User: The target is the catalytic subunit of bacterial molybdopterin synthase. What site does this minibinder occupy?

Target: MDITLTLAELKKKPGFADNVGMVLVHNGVVRGWSRKDHAPVTSVRVTPDRARMDAICRELEARPGIFCILAEAVEGECRPGDDLLFLVVAGDIRENVKAVFAELLDRIKAEAVIKQECTA

Starting binder: DRARQRAALENVARDFGLTLLRSRAYMDGGIEVVEAVYRINSEDDETALVIIEFDFADPLTDDVTVAYGGQ

Modelled complex:
């Protein structure tokens, strides 16, 4: 997901200017340091349940003050420094957006994205 | 630690197309936190608040949150 392009497209949606006062973006990034001293950088295998991600997003989009929710996860092997998860919540005011953002992140991490460290 | 913090701040600038203005780092309950303010290059002097958390409870990822608006 190109965040700059995504935000530009979001601003073009009918109703954005009237309904959105805050956008929160989560970027989950594979950790950039080795878990072993002097070891090569490890990788992470990501397995998204895209149907579950979509179901969670549709549920939370119905909450008061939420304009839209976007979610994207990579699939396959990621190296340290790679982005593996993007979540976007746009809504009317900080209180509504922050509450939904926190629940979205927790549920996506717990239910929809499997991460496994790969050994060389 | 300081090298890790600098690398993360640079990655955000690159990935989100933002310019770092200032940052600070602190510990919150065993989680290393970097708070930063960036200029949004495509907006007239608007800023984004960025929170980077090095949460050891998540052994494989760091959490970056970028906030636009909310004032």
């Amino acid at each position: 997901m190109d965040i700059t392009l995504t935000l530009a497209e979001l601003k073009k949606k009918p109703g954005f200017a009237d309904n959105v006062g805050m956008v929160l973006v989560h970027n989950g990034v594979v950790r950039g340091w080795s878990r072993k001293d002097h070891a090569p950088v490890t990788s992470v295998r990501v397995t998204p349940d895209r149907a579950r991600m979509d179901a969670i997003c549709r549920e939370l989009e119905a909450r008061p003050g939420i304009f839209c929710i976007l979610a994207e996860a990579v699939e396959g092997e990621c190296r340290p420094g790679d982005d593996l998860l993007f979540l976007v919540v746009a809504g009317d005011i900080r209180e509504n957006v922050k509450a939904v953002f926190a629940e979205l992140l927790d549920r996506i991490k717990a239910e929809a994205v499997i991460k496994q460290e790969c050994t060389a | 630690d300081r090298a890790r913090q600098r690398a993360a701040l640079e990655n955000v600038a690159r990935d989100f197309g933002l310019t770092l203005l200032r940052s600070r780092a602190y510990m919150d309950g065993g989680i290393e936190v970097v708070e930063a303010v960036y200029r949004i290059n495509s907006e007239d002097d608007e800023t984004a608040l960025v929170i980077i958390e090095f949460d050891f409870a998540d052994p494989l990822t760091d959490d970056v949150t970028v906030a636009y608006g909310g004032q």

Reply: The binder's fourth strand pairs with the target strand running from Gly21 to Val30, while its first helix lies against target Ile3, Val25 and Asn27. All structures and binding effects here are predictions, so experiments might show something different.

User: Each mutant builds on the best binder so far, the template. Do Gly17→Arg and Asp62→Val strengthen its hold?

Reply: Yes, predicted binding strengthens greatly, and this becomes the template. Arg17 reaches target Asp2 and Thr4. Val62 trades a salt bridge with target Arg31 for packing against it, keeping the backbone bond to target Val29. This pair alone cannot show which replacement matters.

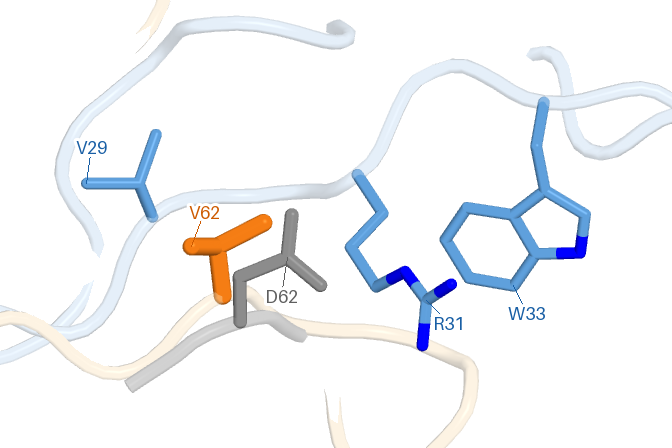
Asp62→Val beside target Val29, Arg31 and Trp33, with the old side chain gray, the new orange and target residues blue. These views use one predicted model apiece and draw its polar contacts as dashes; the text counts only contacts that most of the models share.

User: What verdict would you give Asp15→Lys?

Reply: Favourable; predicted binding goes up, and the replacement is kept. In the first helix, Asp15 sits near the equally negative target Asp83. Lysine turns that likely repulsion into a salt bridge, also hydrogen-bonding to target Asn27 and touching Phe86.

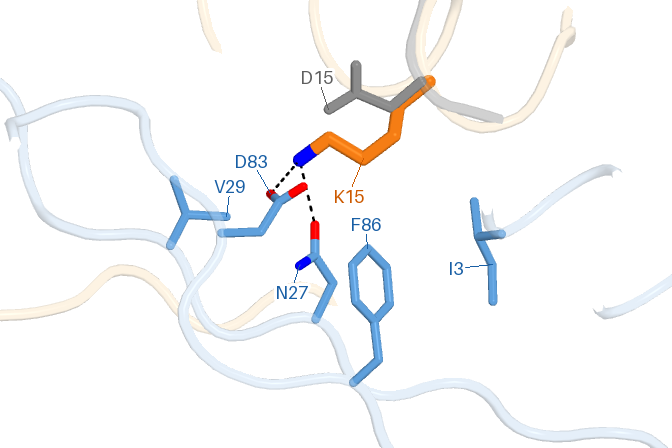
Asp15→Lys near target Asn27, Asp83 and Phe86.

User: Describe how Thr61→Glu binds compared with the template.

Reply: It is predicted to bind far more weakly. Thr61, on the pairing strand, rests against target Leu84 and Lys115. The mutant cannot be placed reliably, so its contacts offer no explanation.

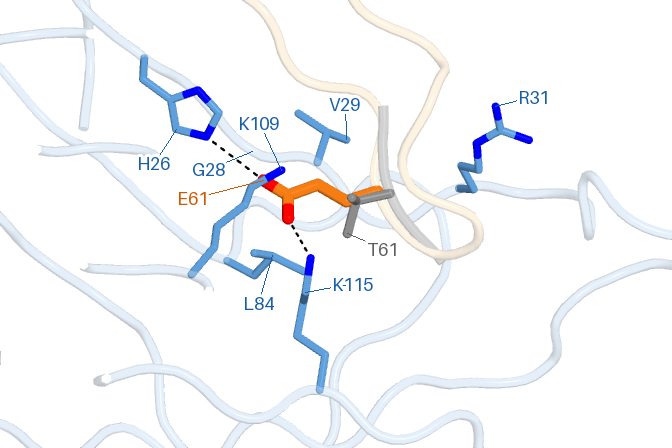
Thr61→Glu near target Leu84, Lys109 and Lys115.

User: If Lys15→Thr and Asp58→Leu were the only differences, would binding remain the same?

Reply: No, it is expected to decrease sharply, with no dependable bound arrangement. The template's salt bridges from Lys15 to target Asp83 and from loop residue Asp58 to target Lys115 both become impossible, which may contribute.

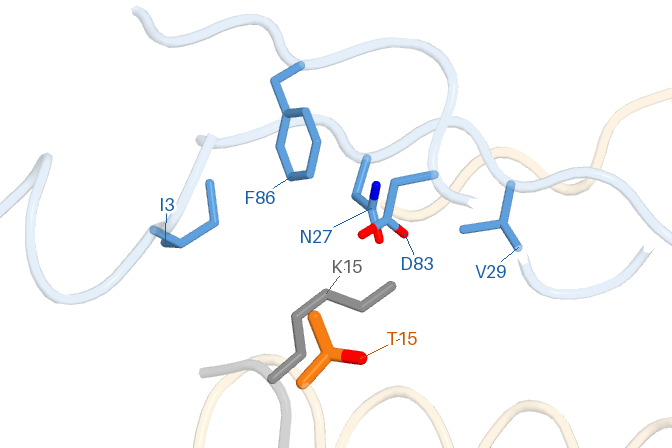
Lys15→Thr near target Asn27, Asp83 and Phe86.

User: Should Val64→Ser with Gln71→Tyr keep, gain or lose binding?

Reply: It is expected to lose a great deal. Ser64 keeps the strand pairing with target Asn27 but swaps packing for a hydrogen bond, while terminal Tyr71 only grazes the target, as glutamine does. Binder Lys15 and Phe16 also lose packing, so reduced nonpolar contact is a possible cause.

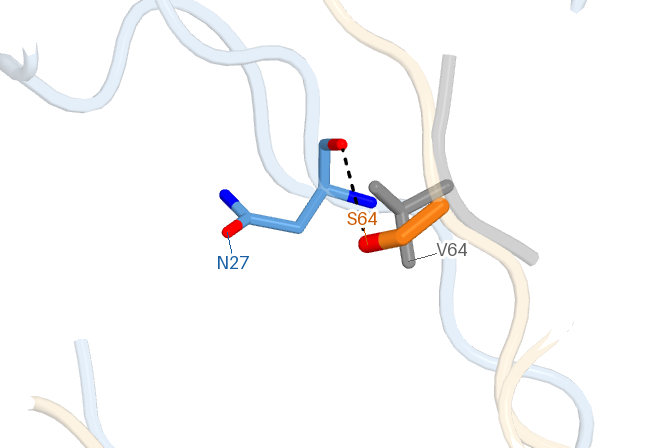
Val64→Ser beside target Asn27.

User: Does the Arg17→Gly mutant hold on more tightly?

Reply: Seemingly not; its modelled grip stays similar, and the template keeps arginine. Glycine gives up this loop residue's hydrogen bond and packing with target Thr4 at little cost, suggesting that Val62 supplies most of the earlier paired gain.

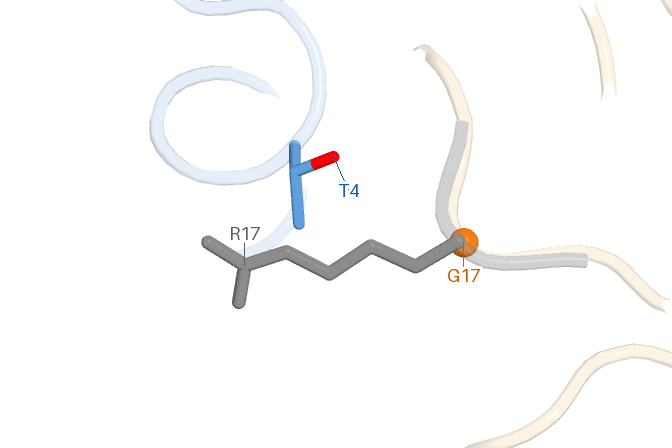
Arg17→Gly beside target Thr4.

User: Do Leu60→Lys and Thr65→Leu strengthen the hold?

Reply: No, predicted binding gets weaker. Loop residue Lys60 still lies against target Val44 and Glu117, adding a salt bridge to the latter. Strand residue Leu65 touches target Leu24 as well as Phe101. Binder Gly70 loses a backbone bond to target Arg94, but the contacts do not clearly explain the decline.

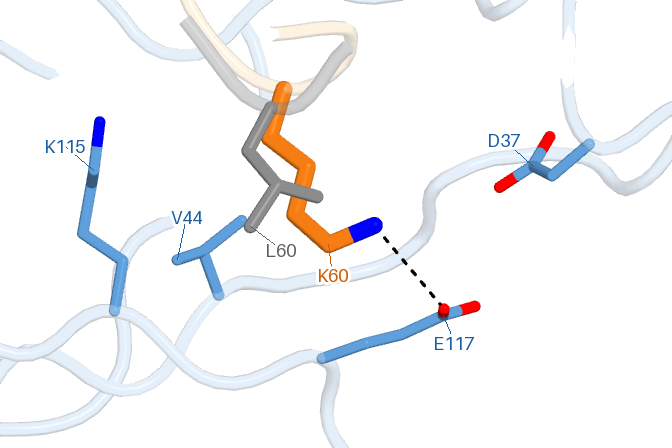
Leu60→Lys near target Val44, Lys115 and Glu117.

User: What is your verdict on Ala67→Glu?

Reply: Neutral; computed binding is flat, so alanine stays. Alanine only skims the target strand, whereas glutamate presses against target Met22 and Leu24 and forms salt bridges with Arg94 and Lys98. The cost of stripping water from these charges may cancel the benefit.

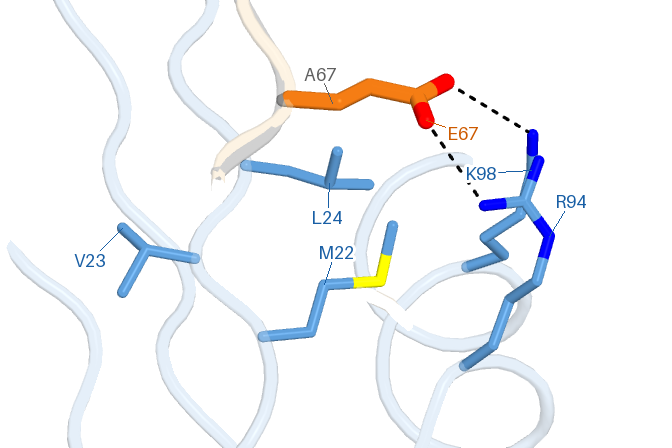
Ala67→Glu near target Met22, Leu24, Arg94 and Lys98.

User: How does Asp44→Pro with Val62→Tyr compare with the template?

Reply: It is predicted to bind more tightly, and both replacements carry forward. Tyr62 keeps the backbone pairing and spreads its packing over target Val29 as well as Arg31, which binder Phe54 now also touches. The broad ring plausibly helps. Loop position 44 makes no lasting contact either way, though proline could contribute by stiffening the loop.

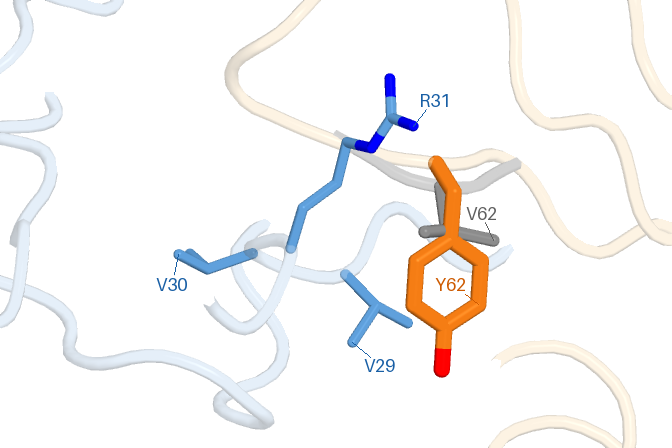
Val62→Tyr beside target Val29, Val30 and Arg31.

User: With only Val64→Tyr and Gly69→Val changed, would binding remain the same?

Reply: No, predicted binding would fall steeply. In the template, Val64 nestles against target Asn27 and Gly69 brushes target Gly21 and Met22. Added bulk might disrupt the strand pairing, but the mutant's placement is too uncertain to tell.

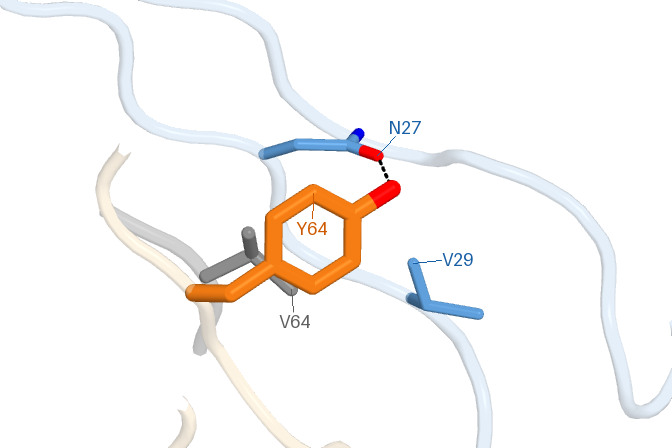
Val64→Tyr near target Asn27 and Val29.

User: Is Arg17→Leu expected to keep, gain or lose binding?

Reply: It is expected to lose heavily, and no trustworthy complex emerges. Arg17 touches target Thr4, yet glycine is tolerated here, so the trouble may be leucine itself in this loop rather than the missing contact.

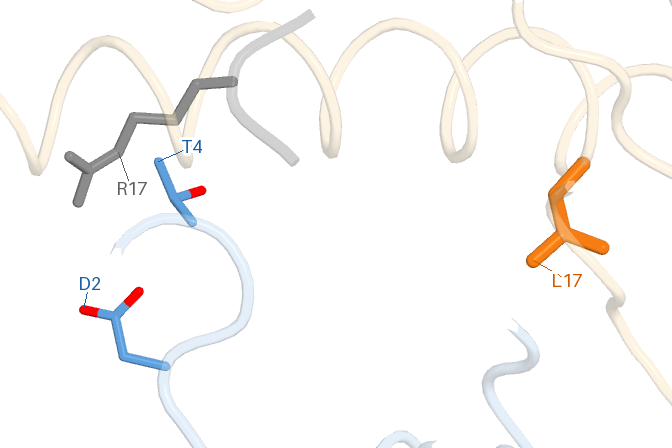
Arg17→Leu, laid onto the template's pose, near target Asp2 and Thr4.

User: Does Lys15→Thr with Thr65→Ile hold on more tightly?

Reply: Seemingly not; the predicted grip is similar, and the template stands. Thr15 still touches target Phe86 but loses Asn27 and Asp83, while Ile65 meets target Phe101 as threonine does. Unless the replacements offset each other, avoiding a negative charge at binder position 15 may matter more than making a salt bridge.

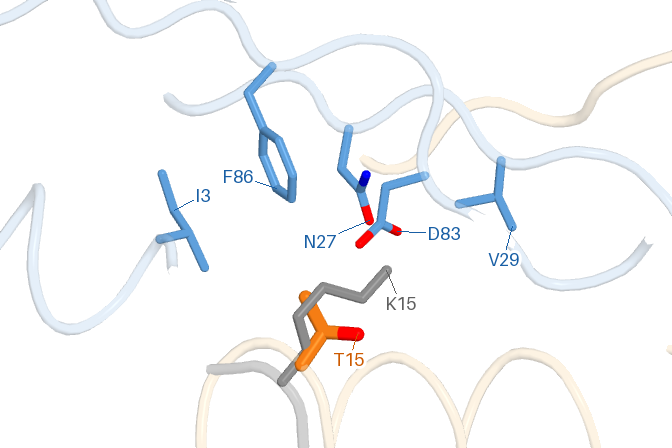
Lys15→Thr near target Asn27, Asp83 and Phe86.

User: Do Asp45→Gly and Tyr68→Phe strengthen binding?

Reply: No, computed binding stays roughly where it is, and neither is kept. Loop position 45 has no steady contact before or after. Phe68 preserves tyrosine's packing with target Leu7 and Val23, suggesting the hydroxyl is dispensable.

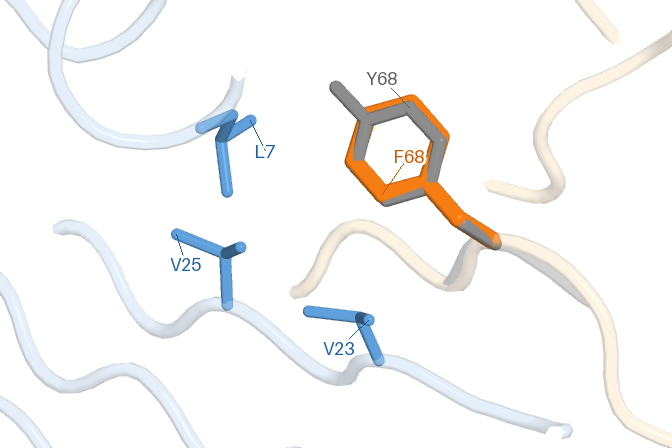
Tyr68→Phe near target Leu7, Val23 and Val25.

User: How would you judge Arg17→Thr with Val66→Trp?

Reply: Strongly unfavourable; predicted binding goes far down. Thr17 loses touch with target Thr4. Trp66 keeps its backbone bond to target Val25 and reaches Ile3, but binder Lys15 and Phe16 lose some of their original packing. The large ring may crowd that helix, though either replacement could be responsible.

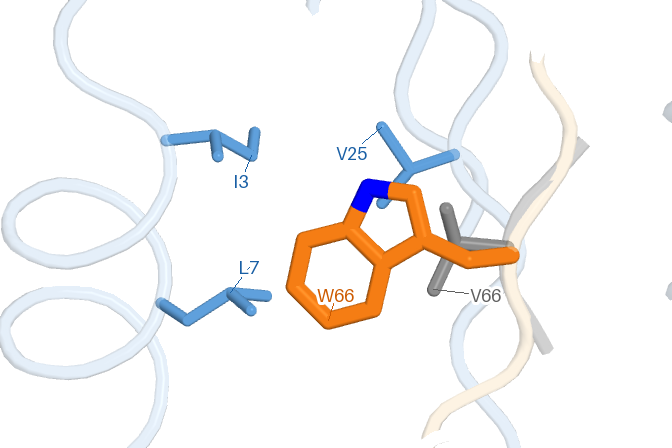
Val66→Trp near target Ile3, Leu7 and Val25.

User: Describe how Thr61→Glu binds when made on the current template.

Reply: It is predicted to bind much as the template does, so threonine stays. Glu61 retains contact with target Leu84 and forms salt bridges with Lys109 and Lys115, but leaves Val29. The same replacement fares far worse before Pro44 and Tyr62 are present, so its effect may depend on the background.

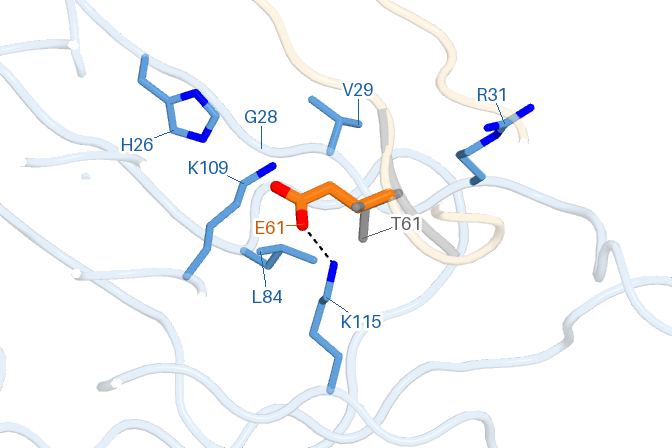
Thr61→Glu near target Gly28, Leu84, Lys109 and Lys115.

User: If only Asp55→Leu and Val66→Ser differed, would binding remain the same?

Reply: No, a large decrease is predicted, without a reliable bound structure. In the template, Asp55 bonds to target Arg31 and Val66 to target Val25, both involving backbone atoms. Serine favours strands less than valine and might loosen the pairing, but neither replacement is tested alone.

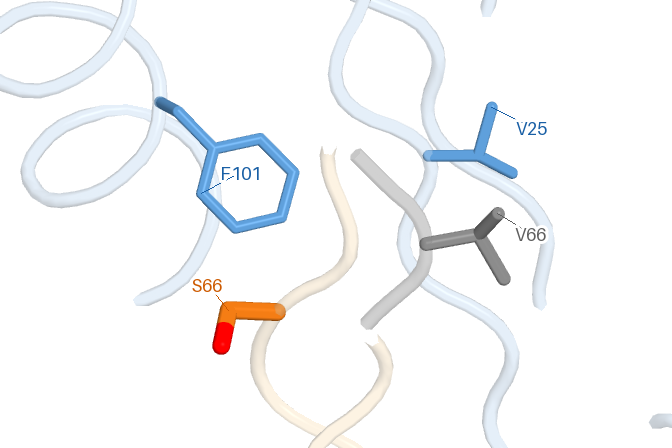
Val66→Ser, laid onto the template's pose, near target Val25 and Phe101.

User: Would Thr61→Ala keep, gain or lose binding?

Reply: It is expected to keep it, leaving the template unchanged. Alanine still touches target Lys115 but drops the hydrogen bond to it and the packing with target Val29 and Leu84, so those contacts seem dispensable here.

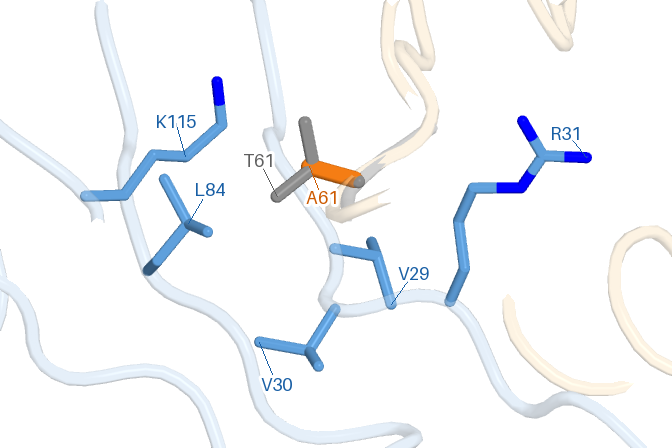
Thr61→Ala near target Val29, Leu84 and Lys115.

User: Which design ranks best overall, and what does this target want?

Reply: The best carries Asp15→Lys, Gly17→Arg, Asp44→Pro and Asp62→Tyr. It ranks far above the start, with a confidently predicted interface.

Its sequence: DRARQRAALENVARKFRLTLLRSRAYMDGGIEVVEAVYRINSEPDETALVIIEFDFADPLTYDVTVAYGGQ

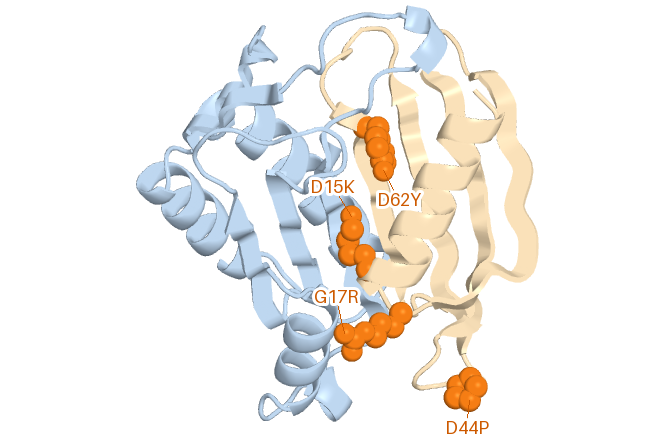
The whole complex, with the target pale blue, the binder pale orange and side chains that differ from the start as orange spheres.

The predictions favour a strand whose backbone pairs binder positions 62, 64, 66 and 68 with target Val29, Asn27, Val25 and Val23. They favour an uncharged side chain at 62 that packs against target Arg31, with tyrosine in the best design, and lysine over aspartate at 15, facing target Asp83. Either tyrosine or phenylalanine suits 68, and 61 tolerates alanine or glutamate in the best design.

Valine is the safest choice at binder positions 64 and 66, since mutants with serine or large rings there rank far lower, though always alongside another replacement. Asp58 and Leu60 are worth keeping on similarly paired evidence. Avoid leucine at 17, and do not count on extra salt bridges: mutants adding them at 60, 61 or 67 show no predicted gain.